# Fitting a minibinder to the strands of an ImmA/IrrE endopeptidase

An isoleucine on a β-strand lies in the middle of this binding site, flanked by threonine, methionine and valine side chains, with charged residues toward the rim. It belongs to the target, an ImmA/IrrE family metallo-endopeptidase from Liquorilactobacillus, and the sequence here may be one domain of that protein. All structures and binding effects described below are predicted by computation and have not been measured in a laboratory.

Target: MDIEGDVKELINEFNTANPYRLIKYLDIGLIETMLPAKTWGMTVSSFGATTIMVNSFLNMNQQRFTLAHELGHAIEHPGVSTSFLRNYSKGVQIPKIEAEANYFAFDLLLYGLNEYGGCFNKYDIVRGLSLSDSMARFIK

Starting minibinder, 66 residues: MLKVRLEMSPRNFKAFLEELGKESGNPEIEKIVAAIRRIPRLSRREMERYAREVFRIYLAAEERRQ

A model of the two together, with the target as the first chain:
Amino acid sequence: MDIEGDVKELINEFNTANPYRLIKYLDIGLIETMLPAKTWGMTVSSFGATTIMVNSFLNMNQQRFTLAHELGHAIEHPGVSTSFLRNYSKGVQIPKIEAEANYFAFDLLLYGLNEYGGCFNKYDIVRGLSLSDSMARFIK
Amino acid sequence: MLKVRLEMSPRNFKAFLEELGKESGNPEIEKIVAAIRRIPRLSRREMERYAREVFRIYLAAEERRQ
């Protein structure tokens, strides 16, 4: 699995890093609606059709990250239905597939920023996206 | 009133509901999925109406589990 390479290929094919536009170009269904408060988004896959749900309670930056995260599931975990929870309140390790979707999301959302050098603090990035500080671990 | 915004084809909508009905195991959702299966062409207005009903049932079920 080469997440960085997959992100590069996707951006090059469609000439955009915007997750909303990529979802449209890939013919992925998009639903914005109220979900339980801990559920930020979901990817539902069936018979070669993929639909992304995003919680309408999220602010614009959280929705953007959530779309990038769910797109990561659509690209890296085809045929798997998943949920993106706000945090892992059970004290268990983050499942590998969720970590991979987080790496995908940051690779996508920060793509152009990497080209101008790494002058931004990881914690400033996650706070600017209205994410918890623990999410900084997924920024390389 | 529950607001639902959709950007998807009727084919993707039907596939989405089939999977949601299967995963939920909820007989009320499964009845809606069965009804939709019999509609050869869904309009956007119909998709939004069915989606609101399904999500209302889904959210009510999630509240009972808490």

That isoleucine is target I31. A short binder strand runs beside it, with the backbones of R5 and E7 hydrogen-bonded to target E32 and L30, while the binder's first and third helices cover the neighbouring surface. Each mutant is made from and compared with the working design, the best sequence found up to that point.

## The first helix and the paired strand

The first mutant is N12→A/Y58→F. In the binder's first helix, N12 hydrogen-bonds to the backbone of target D27, and in its third, Y58 grazes target M42. The pair is likely a setback for predicted binding and is dropped. A12 finds no lasting partner, while F58 rests against target M42. Losing a hydrogen bond with nothing in its place could be the cost, though this mutant cannot separate the two substitutions.

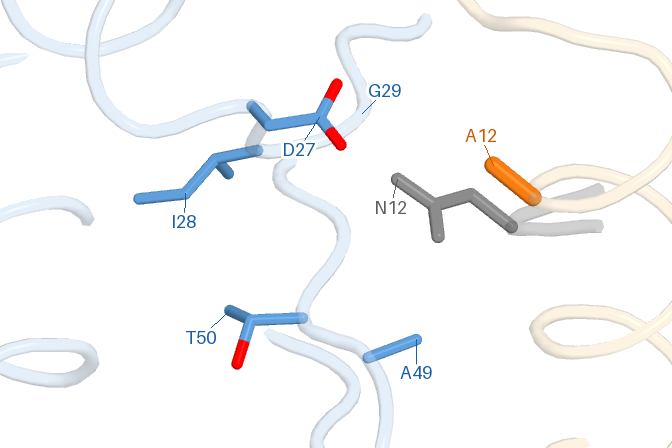
Binder N12→A near target D27 and A49, with the old side chain gray, the new one orange and target residues blue. The close-ups each come from a single predicted structure, whose polar contacts are dashed; the text goes by what most predictions agree on, which may be fewer bonds.

N12→I replaces the same asparagine, and its bond to target D27, with a branched hydrocarbon. Here predicted binding improves, and the mutant becomes the working design. I12 lies against target A49, although binder L59 loses contact with target L35. Nonpolar packing at this spot may be worth more than a hydrogen bond that water could also supply.

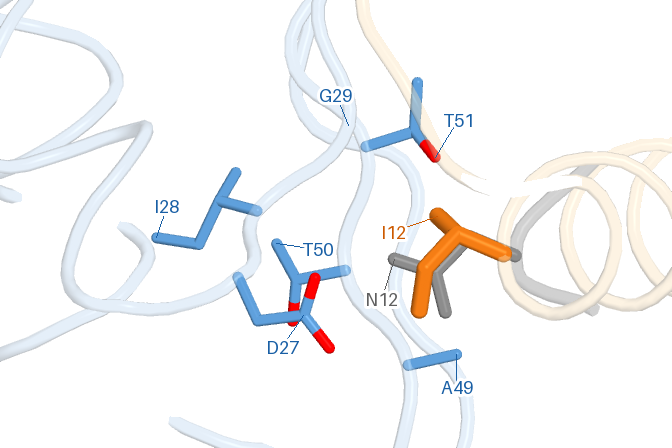
Binder N12→I beside target D27, G29 and A49.

E23→D shortens an acidic side chain farther along the binder's first helix, where it has no persistent contact with the target. The substitution appears inconsequential for modelled binding, so E23 stays. Aspartate finds no partner either, and keeping the same charge presumably leaves the target's surroundings much as they were.

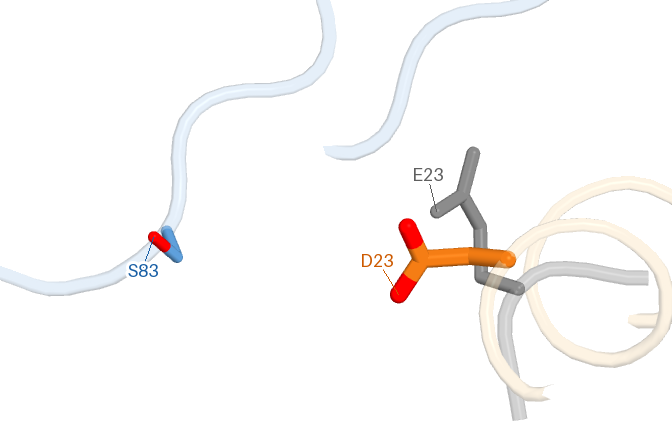
Binder E23→D with target S83.

R5→K/Y58→F alters the strand and the third helix. Binder R5 holds target E32 through both backbone pairing and a salt bridge, while Y58 has no steady partner. The complex with this mutant is predicted to be tighter than with the working design, and both substitutions are carried forward.

K5 keeps the backbone bond and lies against target E32 without the salt bridge, and F58 settles onto target M42. Elsewhere, binder V4 and L59 gain contact with target T33 and M34, and binder E23 hydrogen-bonds to target S81. Phenylalanine plausibly suits a methionine neighbour, but Y58→F was also in the first mutant, and neither substitution can take the credit alone.

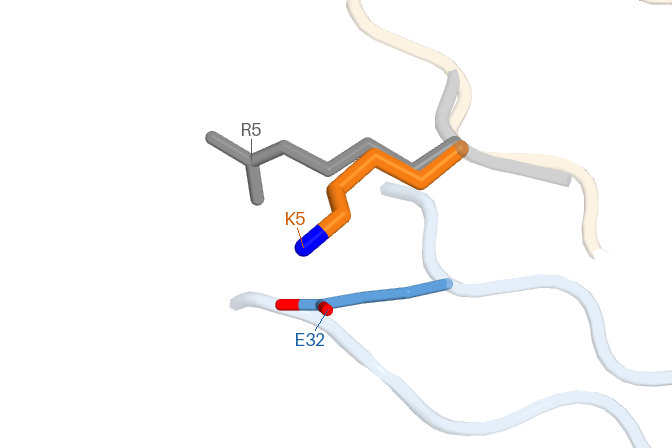
Binder R5→K next to target E32.

## The surface around target I31

M8→T/F16→E changes two binder residues that lean on target I31 and T51. M8, in the loop after the strand, also reaches target G29, and F16, in the first helix, also covers target V44 and M53. The pair is likely a large setback for predicted binding and is discarded. The mutant cannot be placed reliably on the target, so its contacts are unknown. Burying a charge on this largely nonpolar patch is a plausible cause, and shortening M8 may add to it.

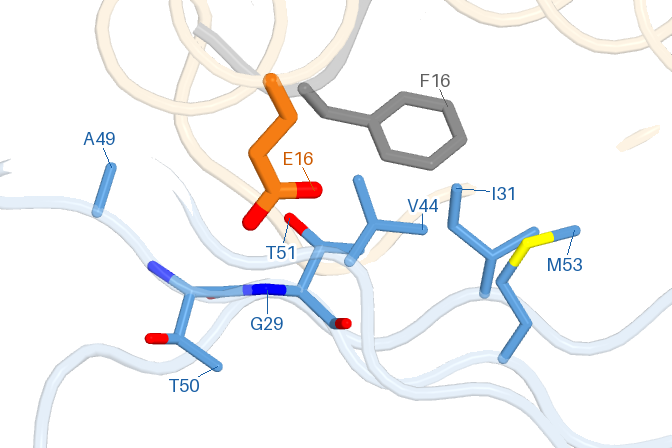
Binder F16→E, laid onto the earlier design's pose, among target I31, V44, T51 and M53.

F55→L removes a ring from the binder's third helix that sits against target I31, T33 and M53. With this substitution, computed binding improves, and L55 joins the working design. Leucine only brushes those same residues. Binder L20 gains contact with target V44, while binder V4, L59 and E62 lose theirs with target T33, M34 and P36. The contacts do not readily explain the gain, though a smaller side chain might let the helices seat more comfortably.

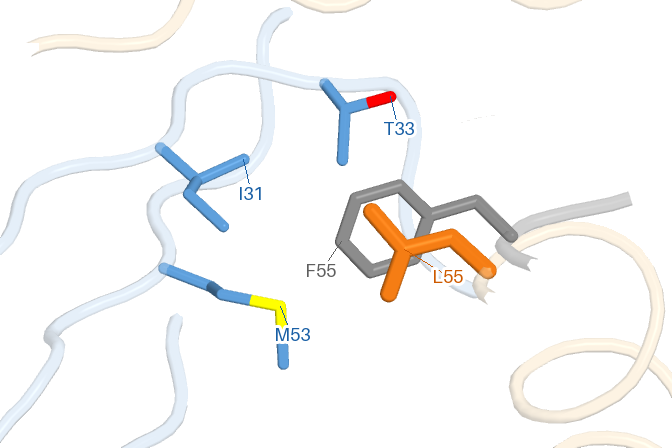
Binder F55→L facing target I31, T33 and M53.

F16→D puts a short acid in place of the binder ring that spans target I31, V44, T51 and M53. It appears severely detrimental to predicted binding, and F16 is retained. No dependable arrangement of the complex emerges. This time position 16 alone is responsible, probably because aspartate leaves the patch uncovered and is costly to strip of water.

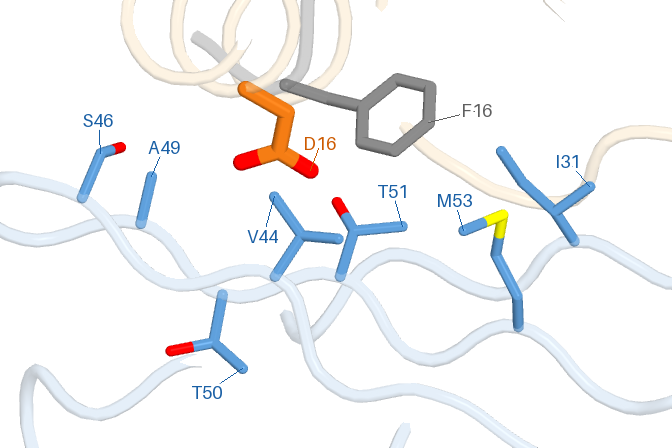
Binder F16→D, overlaid on the earlier design's pose, with target I31, V44, T51 and M53.

## Along the third helix

E63→K reverses the charge of a binder residue that rests on target P36. The mutant is expected to bind about as tightly as the working design, which keeps E63. Lysine makes only glancing contact with the proline. Since proline offers no charge to pair with, this peripheral contact probably matters little.

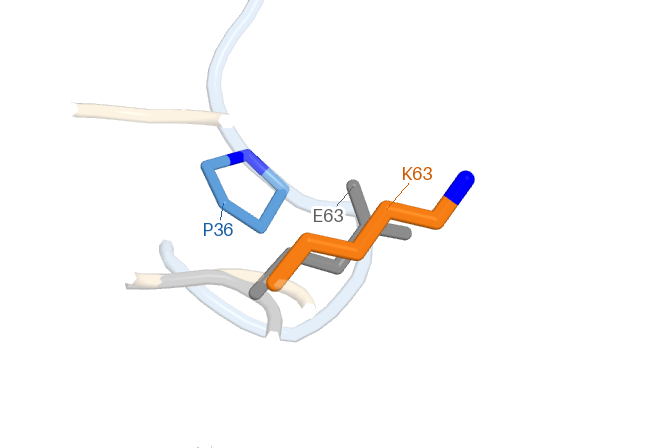
Binder E63→K beside target P36.

L55→M puts a longer, unbranched side chain where the binder's leucine skims target I31, T33 and M53. It is likely a setback for computed binding, so L55 stays. Methionine makes firmer contact with target T33 and M53, and binder L2, V4 and K5 gain contacts too. However, binder E7 loses its packing against target L30, and binder M8 no longer rests on target I31 and T51. As with phenylalanine, a closer fit at position 55 may come at the expense of the fit elsewhere.

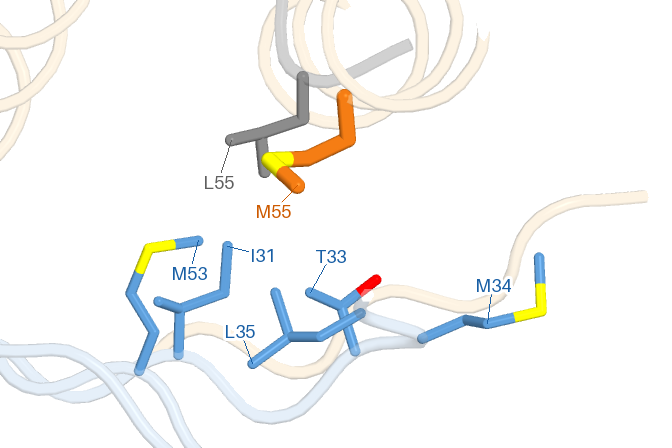
Binder L55→M near target I31, T33 and M53.

## The first helix, from target D27 to V44

I12→K introduces a positive charge where the binder's isoleucine now lies against target D27. Predicted binding suffers, and I12 is kept. The lysine looks well connected: it touches target A49 and D27, hydrogen-bonds to the D27 backbone and forms a salt bridge with its side chain. But binder R11 loses its own salt bridge to that aspartate. The mutant may simply swap one ion pair for another while giving up a compact nonpolar group.

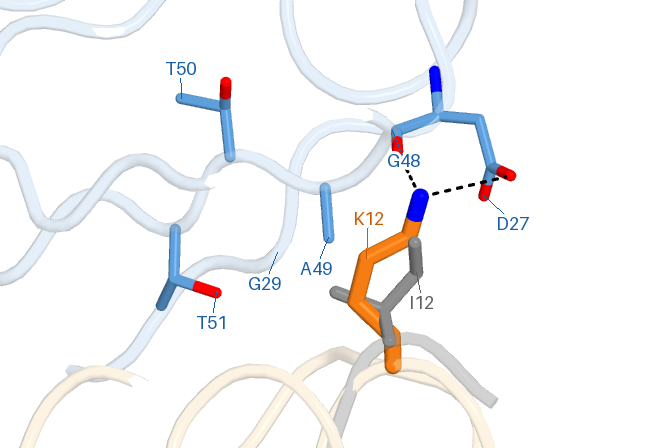
Binder I12→K with target D27, G48 and A49.

I12→V/F16→I keeps both binder positions hydrophobic while making them smaller. I12 touches target D27, and F16 covers the patch around target I31 and V44. The pair appears highly detrimental to modelled binding and is not adopted. The binder's position becomes too uncertain to read contacts from. A β-branched isoleucine may be unable to stand in for a broad, flat ring, although the valine could share the blame.

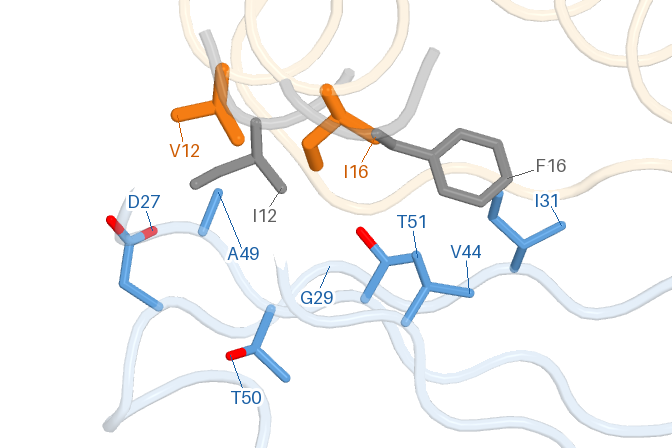
Binder I12→V/F16→I near target D27, I31, V44 and T51.

R11→K exchanges one positive residue for another at the binder's salt bridge with target D27. The resulting complex is predicted to be about as tight as that of the working design, and R11 remains. Lysine makes no lasting contact, and binder L20 also loses touch with target V44. The salt bridge therefore seems to contribute little, as is common for ion pairs exposed to water.

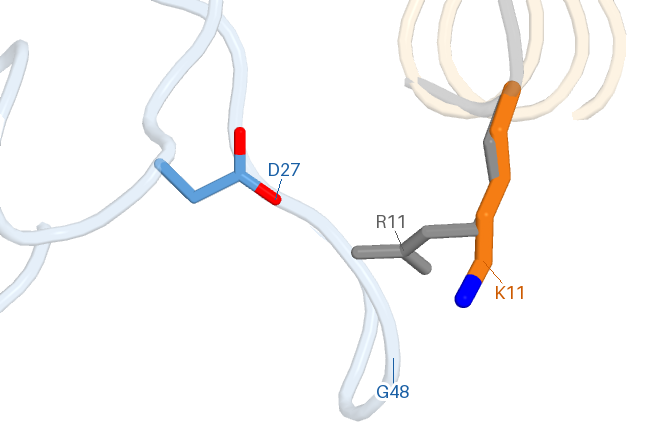
Binder R11→K beside target D27 and G48.

F16→Y adds a single hydroxyl to the binder ring lying over target I31, V44, T51 and M53. This is likely a major setback for predicted binding, and phenylalanine stays. The mutant has no trustworthy placement on the target. Aromatic character alone is evidently insufficient: the hydroxyl may lack room, or be buried without a hydrogen-bond partner.

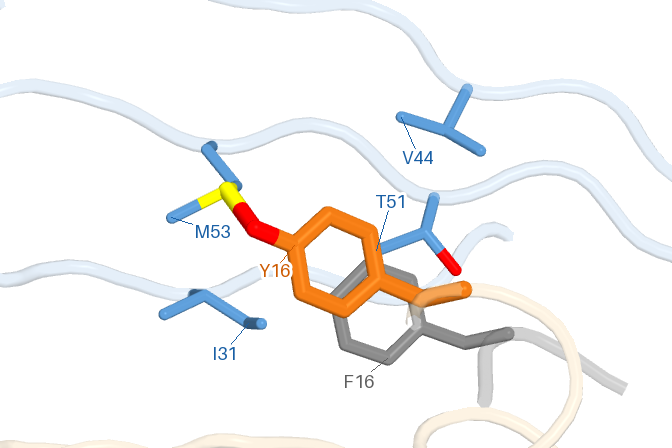
Binder F16→Y against target I31, V44, T51 and M53.

## The binder's N-terminal loop

L2→I/V4→E alters the loop leading into the binder's strand. L2 lightly touches target T33 and M34, and V4 grazes target I31, E32 and T33. With this pair, computed binding suffers greatly, and neither substitution is kept. Yet I2 and E4 sit against target M34 and T33, and binder Q66 gains contact with target P36, so the contacts do not explain the loss. One possibility is that glutamate is unwelcome beside the target's nonpolar I31 and acidic E32, but its effect is not isolated.

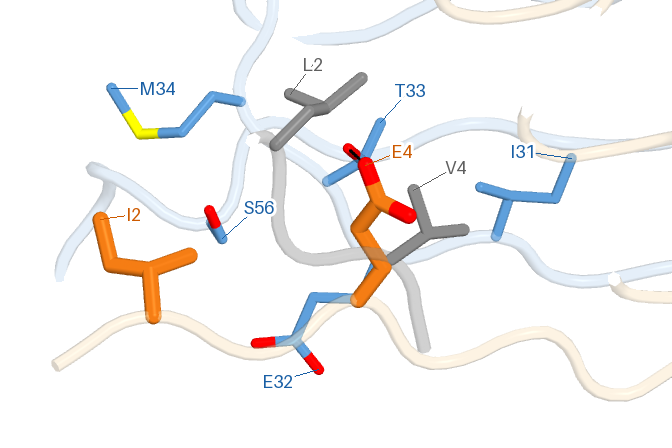
Binder L2→I/V4→E alongside target I31, E32, T33 and M34.

V4→P/S9→T changes the binder loops on either side of the strand, where V4 skims target I31 through T33 and S9 brushes target D27. The pair appears inconsequential for predicted binding, and the working design stands. Both new residues remain in faint contact. Binder K3 loses its backbone hydrogen bond to target T33, while binder K5 gains packing against target E32. These shifts may be minor or may offset each other.

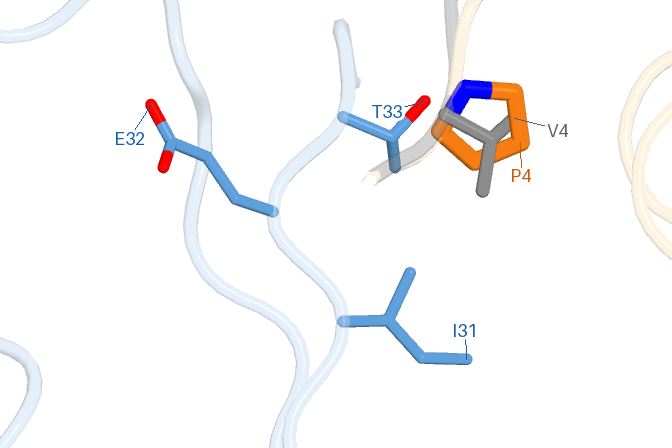
Binder V4→P by target I31, E32 and T33.

## From the paired strand across to target S81

K5→M/F16→N replaces the binder lysine whose backbone pairs with target E32, together with the ring over target I31, V44, T51 and M53. This mutant is predicted to bind far less tightly than the working design and is set aside. Its bound geometry is unresolved. Methionine can in principle keep a backbone bond, so the small, polar asparagine is the likelier cause, in line with the other mutants at position 16.

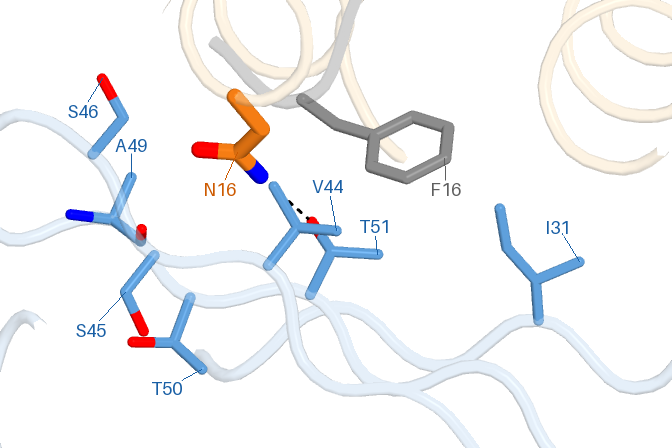
Binder F16→N among target I31, V44, S46 and T51.

E23→R reverses the charge of the binder residue that now hydrogen-bonds to target S81. It is likely a wash for modelled binding, so E23 is retained. Arginine only grazes target M42 and S81. Binder L55 gains packing against target M53, while binder L6, E7 and M8 lose theirs with target I31, L30 and T51. With aspartate also tolerated earlier, position 23 seems to bear little load.

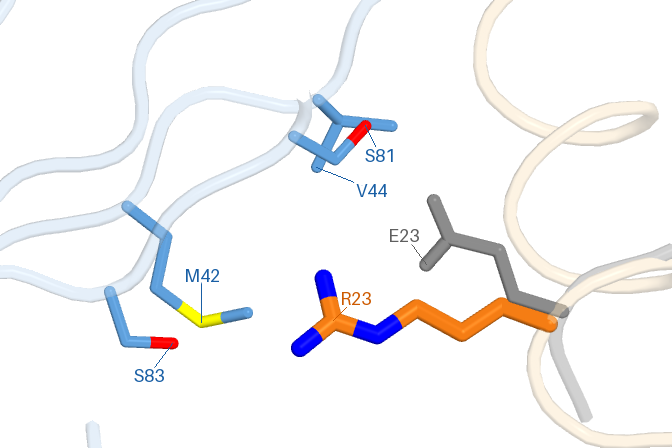
Binder E23→R near target M42, S81 and S83.

V4→I/F16→H enlarges the binder valine that skims target I31 through T33 and places an imidazole where phenylalanine covers target I31, V44, T51 and M53. Predicted binding suffers heavily, and the working design is unchanged. No reliable model of the complex results. Histidine is flat but smaller and more polar than phenylalanine, which probably suits the patch poorly, though a contribution from I4 cannot be excluded.

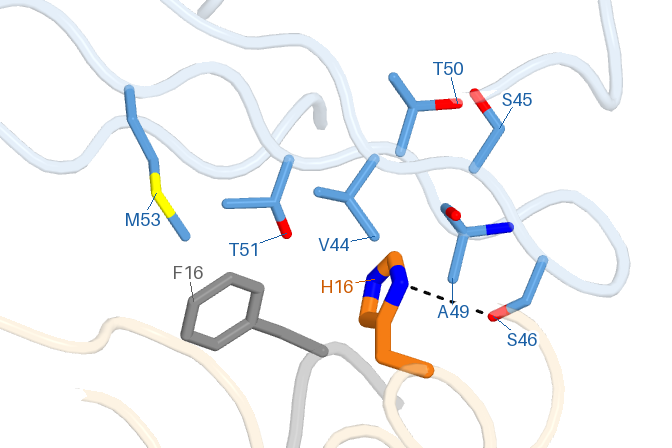
Binder F16→H with target V44, T51 and M53.

## The interface as a whole

The best design overall carries R5→K/N12→I/F55→L/Y58→F. It is predicted to bind far better than the starting minibinder, and its interface is modelled with confidence.

Final design: MLKVKLEMSPRIFKAFLEELGKESGNPEIEKIVAAIRRIPRLSRREMERYAREVLRIFLAAEERRQ

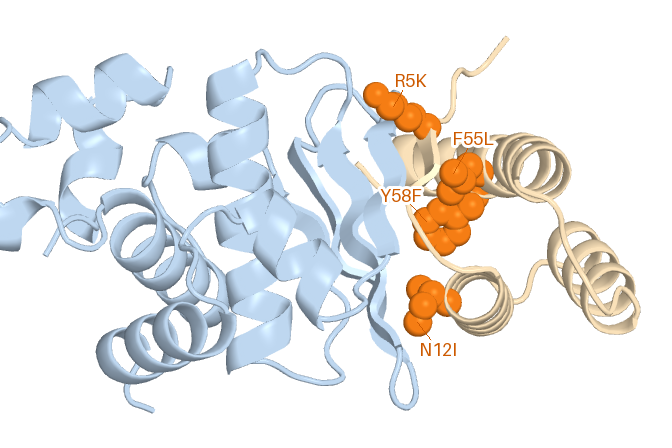
The whole final complex, with the target pale blue, the binder pale orange and the side chains that differ from the start as orange spheres.

Above all, the predictions favor phenylalanine at binder position 16, over target I31, V44, T51 and M53. Aspartate or tyrosine alone sharply weakens predicted binding, as does every double mutant that removes this residue. Beside it, the binder's strand pairs with target L30 and E32, binder L6 and M8 cover target I31, and binder E7 reaches target Y20 and K24. Those three side chains are never varied alone, so their value is inferred from the structure.

Around this core, the predictions prefer isoleucine to asparagine or lysine at binder position 12, and leucine to phenylalanine or methionine at 55. Binder K5 and F58, facing target E32 and M42, are favored as a pair. Binder positions 11, 23 and 63 tolerate the charged replacements tried. The models argue against polar groups on the central patch and, less certainly, against an acid at binder position 4. They also caution against choosing a side chain for its extra contacts, which at positions 12 and 55 can accompany weaker predicted binding.